# Fitting a nanobody to the strands and loops of a dirigent protein

How do you cover a greasy patch of protein that has charges scattered around its edge? At this site, strands carrying valine, isoleucine and phenylalanine run alongside loops rich in aspartate. A binder has to displace water from the first kind of surface while accommodating the polar groups of the second.

The target is a dirigent protein from metagenomes, possibly just one domain of it, and the binder is a 116-residue nanobody. All structures and binding changes here are computational predictions, with no experimental observation behind them.

Target sequence: MYLDNDLLLSDEQDIGAGGGTAVSTNTIDLTAARKIWHGRSIFLVFIIDETFLTSTSINFQVVTDTVEGLGSPTIQLETGAITIGSLTAGRIPIVLPLGSAIGTTERYMGARYVEAGSSSTAGKITAFVALDYTSNMVS

Starting nanobody: QVQLQESGGGLVQAGGSLRLSCVASGRTSSLNLVVWFRQAPGKERKFVAAIDPLMALYAESVKGRFTISRDNAKNTVHLQMNSLKPEDTAVYYCHSQELRTKLHYWGKGTQVTVSS

A model of the two together, with the target as the first chain:
Amino acid sequence: MYLDNDLLLSDEQDIGAGGGTAVSTNTIDLTAARKIWHGRSIFLVFIIDETFLTSTSINFQVVTDTVEGLGSPTIQLETGAITIGSLTAGRIPIVLPLGSAIGTTERYMGARYVEAGSSSTAGKITAFVALDYTSNMVS
Amino acid sequence: QVQLQESGGGLVQAGGSLRLSCVASGRTSSLNLVVWFRQAPGKERKFVAAIDPLMALYAESVKGRFTISRDNAKNTVHLQMNSLKPEDTAVYYCHSQELRTKLHYWGKGTQVTVSS
Repeated sequence: MYLDNDLLLSDEQDIGAGGGTAVSTNTIDLTAARKIWHGRSIFLVFIIDETFLTSTSINFQVVTDTVEGLGSPTIQLETGAITIGSLTAGRIPIVLPLGSAIGTTERYMGARYVEAGSSSTAGKITAFVALDYTSNMVS
Repeated sequence: QVQLQESGGGLVQAGGSLRLSCVASGRTSSLNLVVWFRQAPGKERKFVAAIDPLMALYAESVKGRFTISRDNAKNTVHLQMNSLKPEDTAVYYCHSQELRTKLHYWGKGTQVTVSS
């Protein structure tokens, strides 16, 4: 049996009501996760649970930090700004490839959602880590 | 090309169980990520559960009640739904994505109705 919610970073997290920059509600402790993930391809998957409104774009980031709260995180990967018109509920998931190992020494990994323009008035995200045996990443 | 078909929906009383199936047909490559979504009338589509070769994940609203599993020999993913509640009433969709290629597929959906 695979790991269950330990890989769930955001669970219908309300990004649209907060405005600006938000980090995922949960983090993953890489001390334990690296043991399981070693030699495997890993991906961060974002699902839009509620259509975003009002803001201009969202930049979806994979971040790491030495502290669980992600107070001063390092950006490991990011989508860049995705226009709000593409962030509709039920769209195909957004996928960021992490490779077989993250090259950071920082202990905690999470997601960060950076809004541009006016603050959103709606929008929710579910985000989780997916594993793959074959390293078939999007280049 | 992969084609997905859901089955196993129906009408059930609250507290009952249903088992949904999502069958993939077409080319022989295995499915990497399969996600179940549901859409209640007048609402947006919502995540329910996901499975890849190594893990299963669940939305908090269904954790402990639903179990997702995979039968690679039959290219089939199952969603076992126990302790059903009226708020589980929705059309359930399976979605498959090959993480490498970003190719993705949707099923047509299967109706689940949970009566009080």

Residues are numbered sequentially along each chain, without an antibody numbering scheme. At each step a script makes one replacement in the baseline, the best design so far, and the result is compared with that baseline.

## CDR3 and CDR2 against the loops and strands

The first step is H104W in CDR3, where the histidine rests against the target's I92. This is predicted to impair binding, and the variant has no reliable bound arrangement. Tryptophan offers more nonpolar surface, but its rigid double ring may be hard to fit beside this loop.

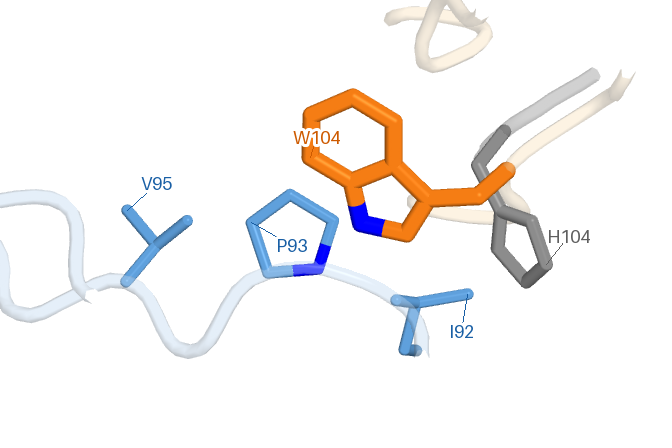
H104W overlaid on the baseline pose near the target's I92, P93 and V95, with the old side chain gray, the new one orange and target residues blue. Dashes in these pictures mark polar contacts in a single prediction; a bond that most other predictions lack is treated as absent in the text.

L57Y changes a CDR2 leucine that touches the target's D4 and F128. The replacement is predicted to improve binding, and it joins the baseline. The tyrosine lies against the target's L7 and F128 and hydrogen-bonds to the backbone of V129. It probably suits a spot where nonpolar side chains adjoin an available backbone group, since it can engage both.

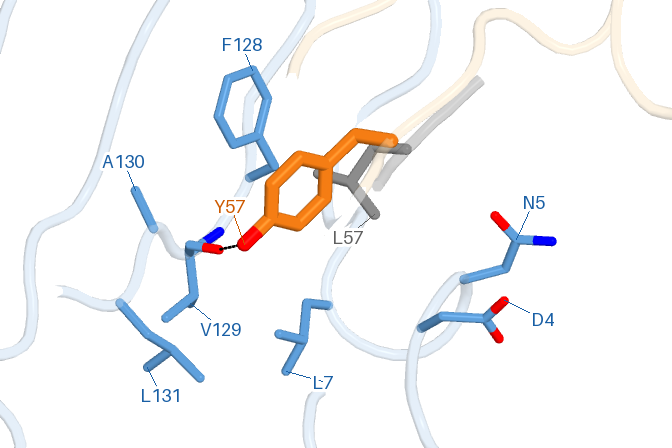
L57Y among the target's D4, L7, F128 and V129.

Y57E swaps that tyrosine, with its contacts to the target's L7, F128 and V129, for glutamate. The model predicts that this greatly impairs binding, and it cannot place the nanobody with confidence. A carboxylate is likely a poor substitute for a ring on greasy surface, especially with the target's acidic D4 nearby.

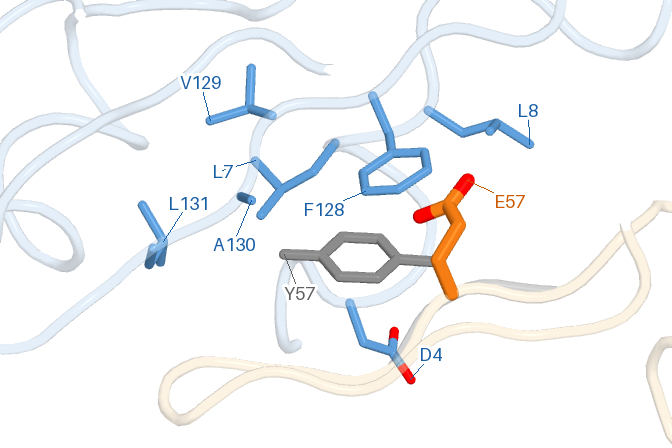
Y57E overlaid on the baseline pose beside the target's D4, L7 and F128.

Back in CDR3, L99F replaces a leucine that in the baseline contacts the target's F43 and A130. Binding is predicted to be severely impaired, with no dependable pose. Both side chains are hydrophobic, so shape is the likely problem: a flat ring may not fit where a branched chain does.

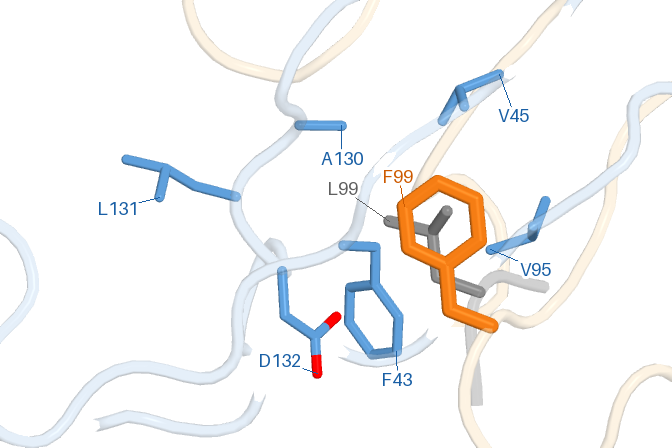
L99F near the target's F43, V95 and A130.

Y57G removes the side chain that reaches the target's L7, F128 and V129. It is predicted to impair binding. The glycine only grazes the target's Y2, and the nanobody shifts. Its L33, R45 and L54 find new contacts with the target's P93, G90 and L7, respectively, while its A50 leaves F128 and its E44 leaves A89. The tyrosine seems to help set the position of the whole binder.

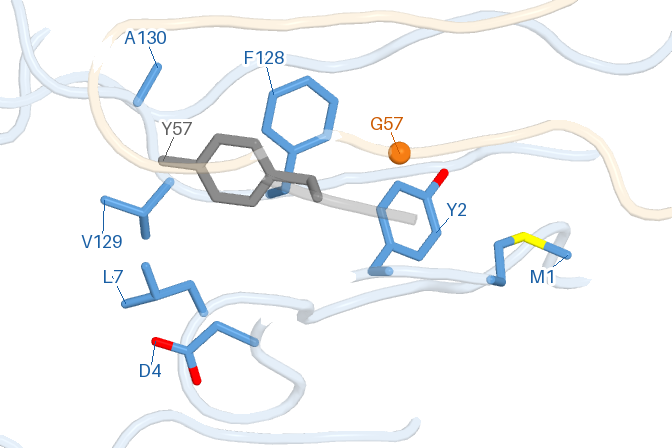
Y57G with the target's Y2, L7, F128 and V129.

## Over the target's F128 and I92

A50L enlarges a CDR2 alanine whose methyl group sits on the target's F128. This is predicted to impair binding sharply, and no convincing complex emerges. Leucine matches the greasy surface chemically, which suggests that there is too little room for it.

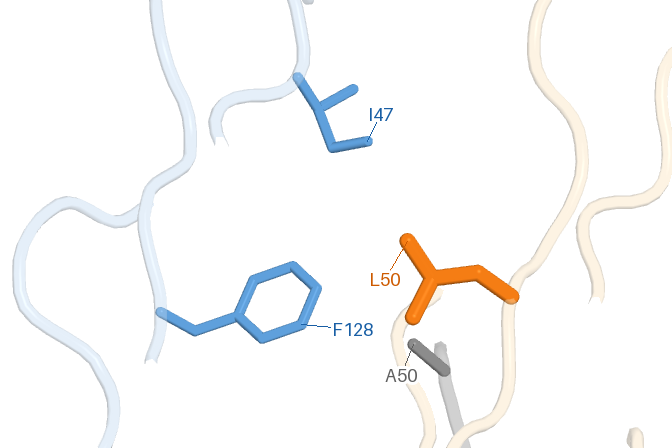
A50L next to the target's I47 and F128.

H104R returns to the histidine beside the target's I92. Predicted binding is essentially unchanged, so the baseline keeps histidine. Arginine makes the same contact with I92. Its flexible chain can perhaps adapt where tryptophan cannot, while its charge brings no evident benefit.

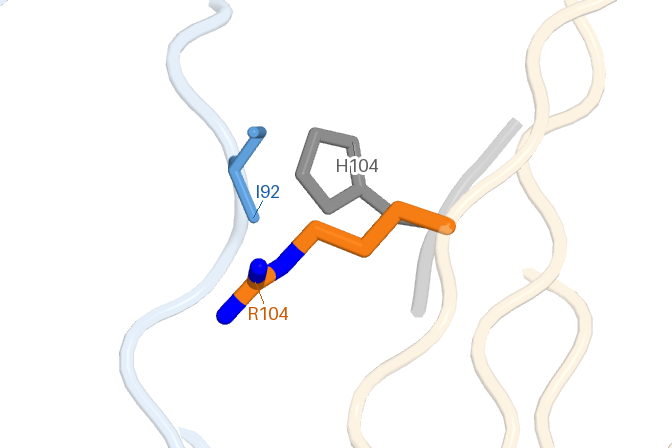
H104R beside the target's I92.

With A50Q, the alanine on the target's F128 becomes glutamine. Binding is predicted to be heavily impaired, and the pose becomes uncertain. Glutamine probably crowds the spot as leucine does, and it may also bury an amide with no hydrogen-bond partner.

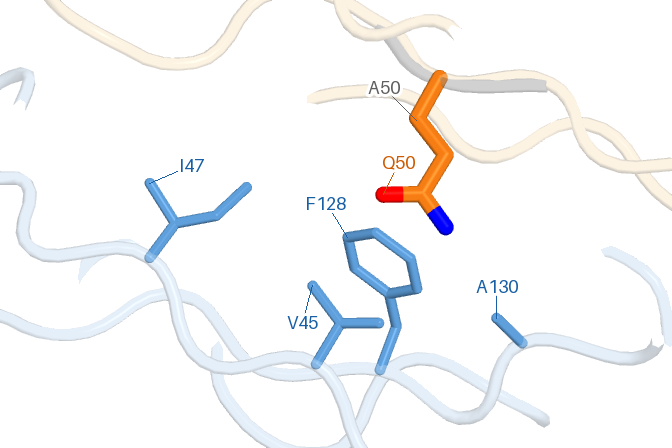
A50Q overlaid on the baseline pose near the target's V45, I47 and F128.

A50K tries lysine at the same contact with the target's F128. It too is predicted to impair binding greatly, leaving no trustworthy pose. Burying a charge would be costly, but nonpolar, polar and charged replacements all fare badly here, so their extra size is the simplest explanation.

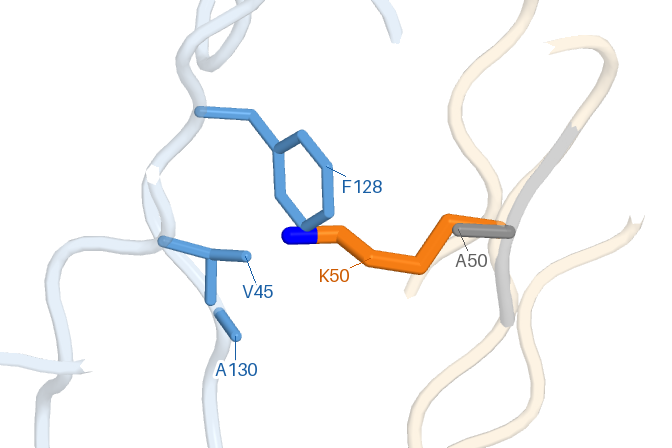
A50K overlaid on the baseline pose near the target's V45, F128 and A130.

## CDR1 and CDR3 on the strand surface

L33N alters a CDR1 leucine that lies across the target's V45 and F128. The prediction is strongly impaired binding, without a well-defined complex. Asparagine is not far from leucine in size, but its amide is likely a poor partner for these nonpolar side chains.

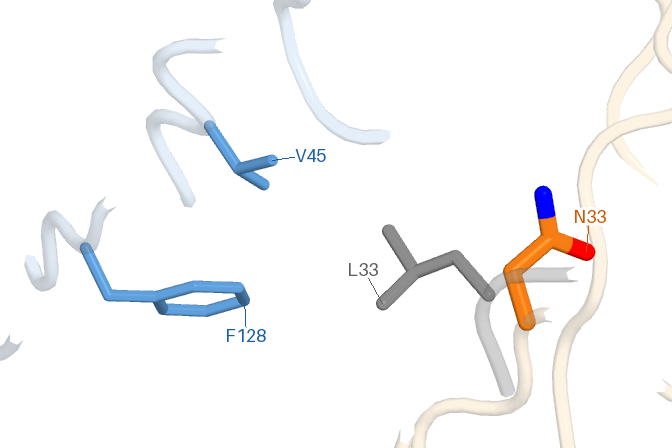
L33N overlaid on the baseline pose by the target's V45 and F128.

L99H puts histidine in place of the leucine touching the target's F43 and A130. This is predicted to impair binding severely, and the model settles on no reliable pose. Histidine adds polarity, but it shares a flat ring with phenylalanine, so the two results together suggest a preference for leucine's aliphatic shape.

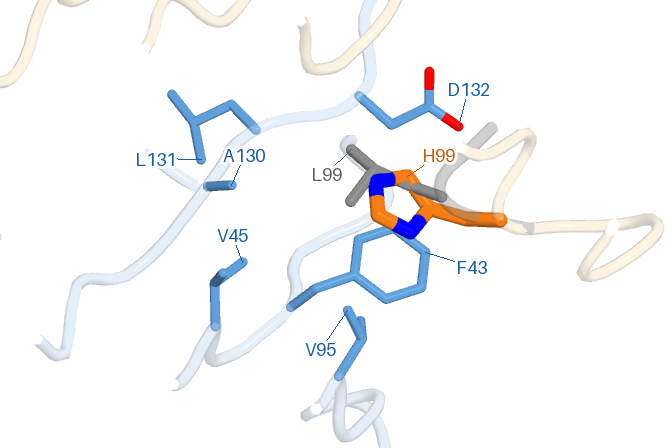
L99H among the target's F43, V95, A130 and D132.

L33W offers tryptophan where leucine meets the target's V45 and F128. Binding is predicted to be greatly impaired, again with no credible placement. The indole is probably too bulky. Taken with asparagine, it suggests that this position needs both nonpolar character and moderate size.

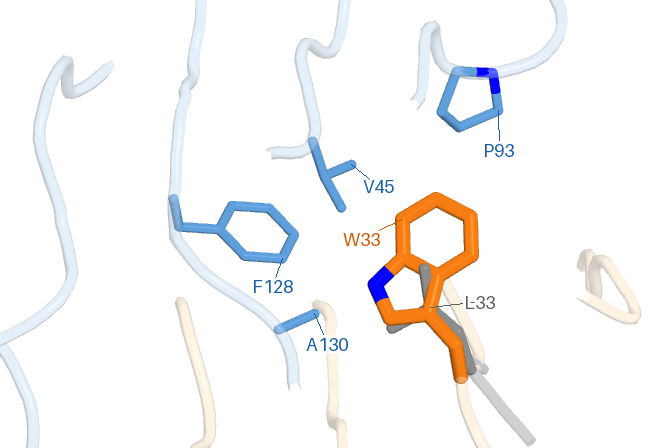
L33W near the target's V45, P93 and F128.

V35K changes a CDR1 valine that only brushes the target's I47. The replacement is predicted to impair binding badly, and the bound arrangement is left in doubt. A light contact does not imply free space: lysine would likely push a long, charged chain into the greasy middle of the interface.

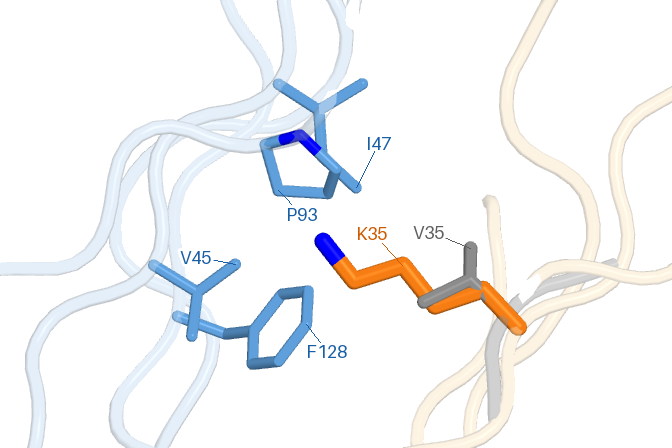
V35K overlaid on the baseline pose near the target's V45, I47 and F128.

## CDR2 between the target's L131 and its N-terminal loop

D52E lengthens an aspartate that touches the target's A130 and L131 and hydrogen-bonds to the L131 backbone. Predicted binding stays about level, and the baseline retains aspartate. Glutamate keeps the hydrogen bond and the A130 contact but no longer packs against L131, while the nanobody's R45 gains a hydrogen bond to the backbone of the target's G90. Either acid appears able to do the main job here.

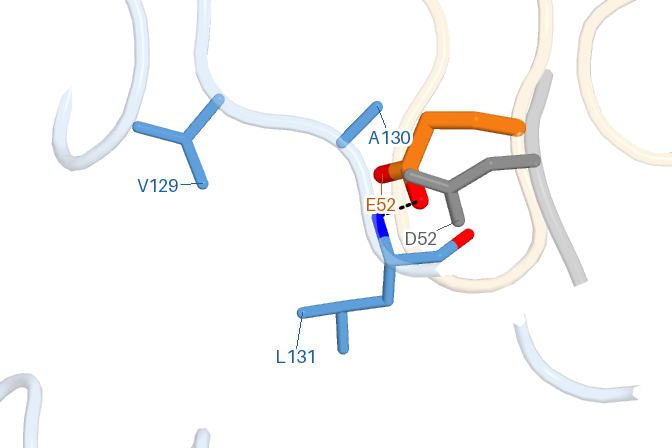
D52E alongside the target's V129, A130 and L131.

Next door, P53I replaces a proline that leans on the target's D132 and Y133. It is predicted to improve binding greatly and is carried into the baseline. Isoleucine keeps both contacts and also reaches the target's L131. Elsewhere, the nanobody's N32 packs against the target's D132, its Y58 meets D4, and its A56 forms a backbone-to-backbone hydrogen bond with N5. The added nonpolar contact probably helps, and removing proline's backbone constraint may let CDR2 settle more closely.

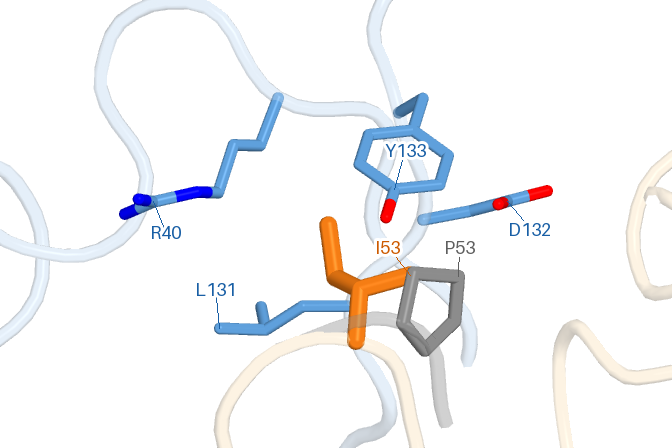
P53I with the target's R40, L131, D132 and Y133.

A56E changes the alanine whose backbone now bonds to the target's N5. Binding is predicted to be sharply impaired, and no secure pose is found. Glutamate could in principle make the same backbone bond, so the trouble presumably lies in its side chain, which brings bulk and negative charge close to the target's D4.

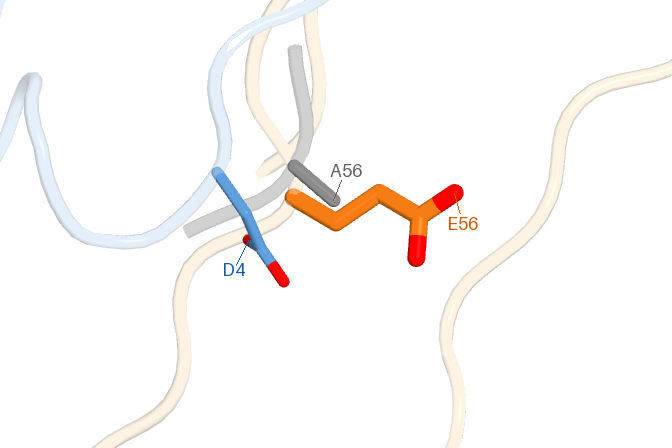
A56E near the target's D4.

L54H replaces a leucine in contact with the target's L131. This is predicted to impair binding greatly. The histidine finds no consistent partner, the nanobody's A56 loses its bond to the target's N5, and its L99 loses touch with A130. A new hydrogen bond from its R45 to the target's G90 backbone does not compensate. The leucine pair may help hold CDR2 in place in a way that a polar ring cannot.

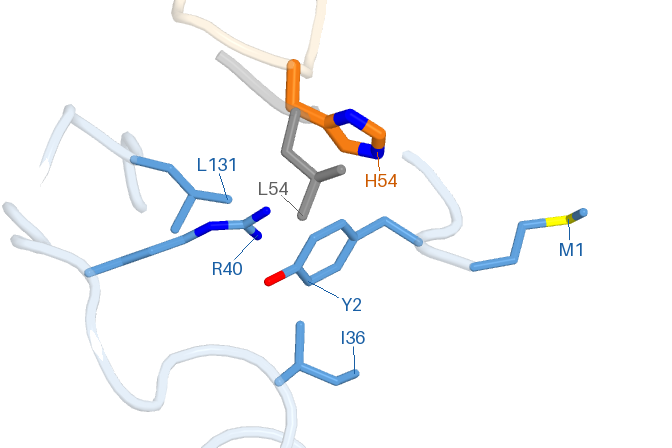
L54H near the target's Y2, I36, R40 and L131.

## CDR3 beside the target's V95

Q97V shortens a CDR3 glutamine that rests on the target's V95. The replacement is predicted to improve binding and enters the baseline. The valine itself hardly reaches V95, but the nanobody's L33 gains contact with the target's A130 and its H104 with P93. Meanwhile, its R100 loses a hydrogen bond to the target's S135, and its K46 approaches the like-charged K124. These mixed changes do not clearly explain the gain, though a smaller residue may let its neighbors sit closer.

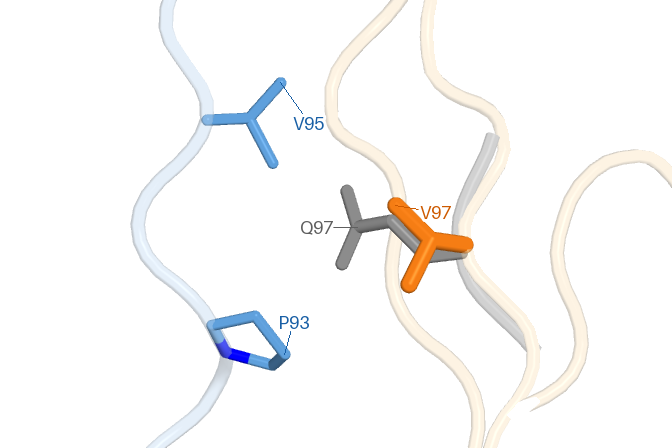
Q97V beside the target's P93 and V95.

## What this target wants from a binder

The best design overall is P53I+L57Y+Q97V. It is predicted to bind far better than the starting nanobody, and its interface is modelled with confidence.

Final nanobody: QVQLQESGGGLVQAGGSLRLSCVASGRTSSLNLVVWFRQAPGKERKFVAAIDILMAYYAESVKGRFTISRDNAKNTVHLQMNSLKPEDTAVYYCHSVELRTKLHYWGKGTQVTVSS

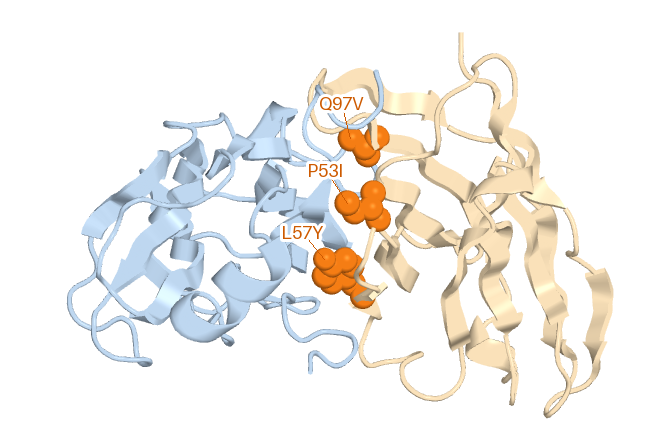
The whole final complex, with the target pale blue, the binder pale orange and the side chains that differ from the start as orange spheres.

The predictions favor closely fitted nonpolar side chains over the target's strands. That means leucine at binder position 33 against V45, F128 and A130, leucine at 99 against F43, V95 and A130, alanine at 50 over F128, and valine at 35 and 97. The framework's F37 and F47 also cover the target's I47, though no step tests them.

In CDR2, the predictions favor isoleucine at 53 and leucine at 54 against the target's L131, and tyrosine at 57 to combine packing on L7 and F128 with a hydrogen bond to the V129 backbone. Binder position 52 accepts either acid for its bond to the target's L131 backbone, and 104 accepts histidine or arginine beside I92.

What the predictions disfavor is extra bulk at binder positions 33, 50 and 104, rings at 99, polar or charged replacements at 33, 35 and 54, glycine at 57, and glutamate at 56 or 57 near the target's acidic N-terminal loop.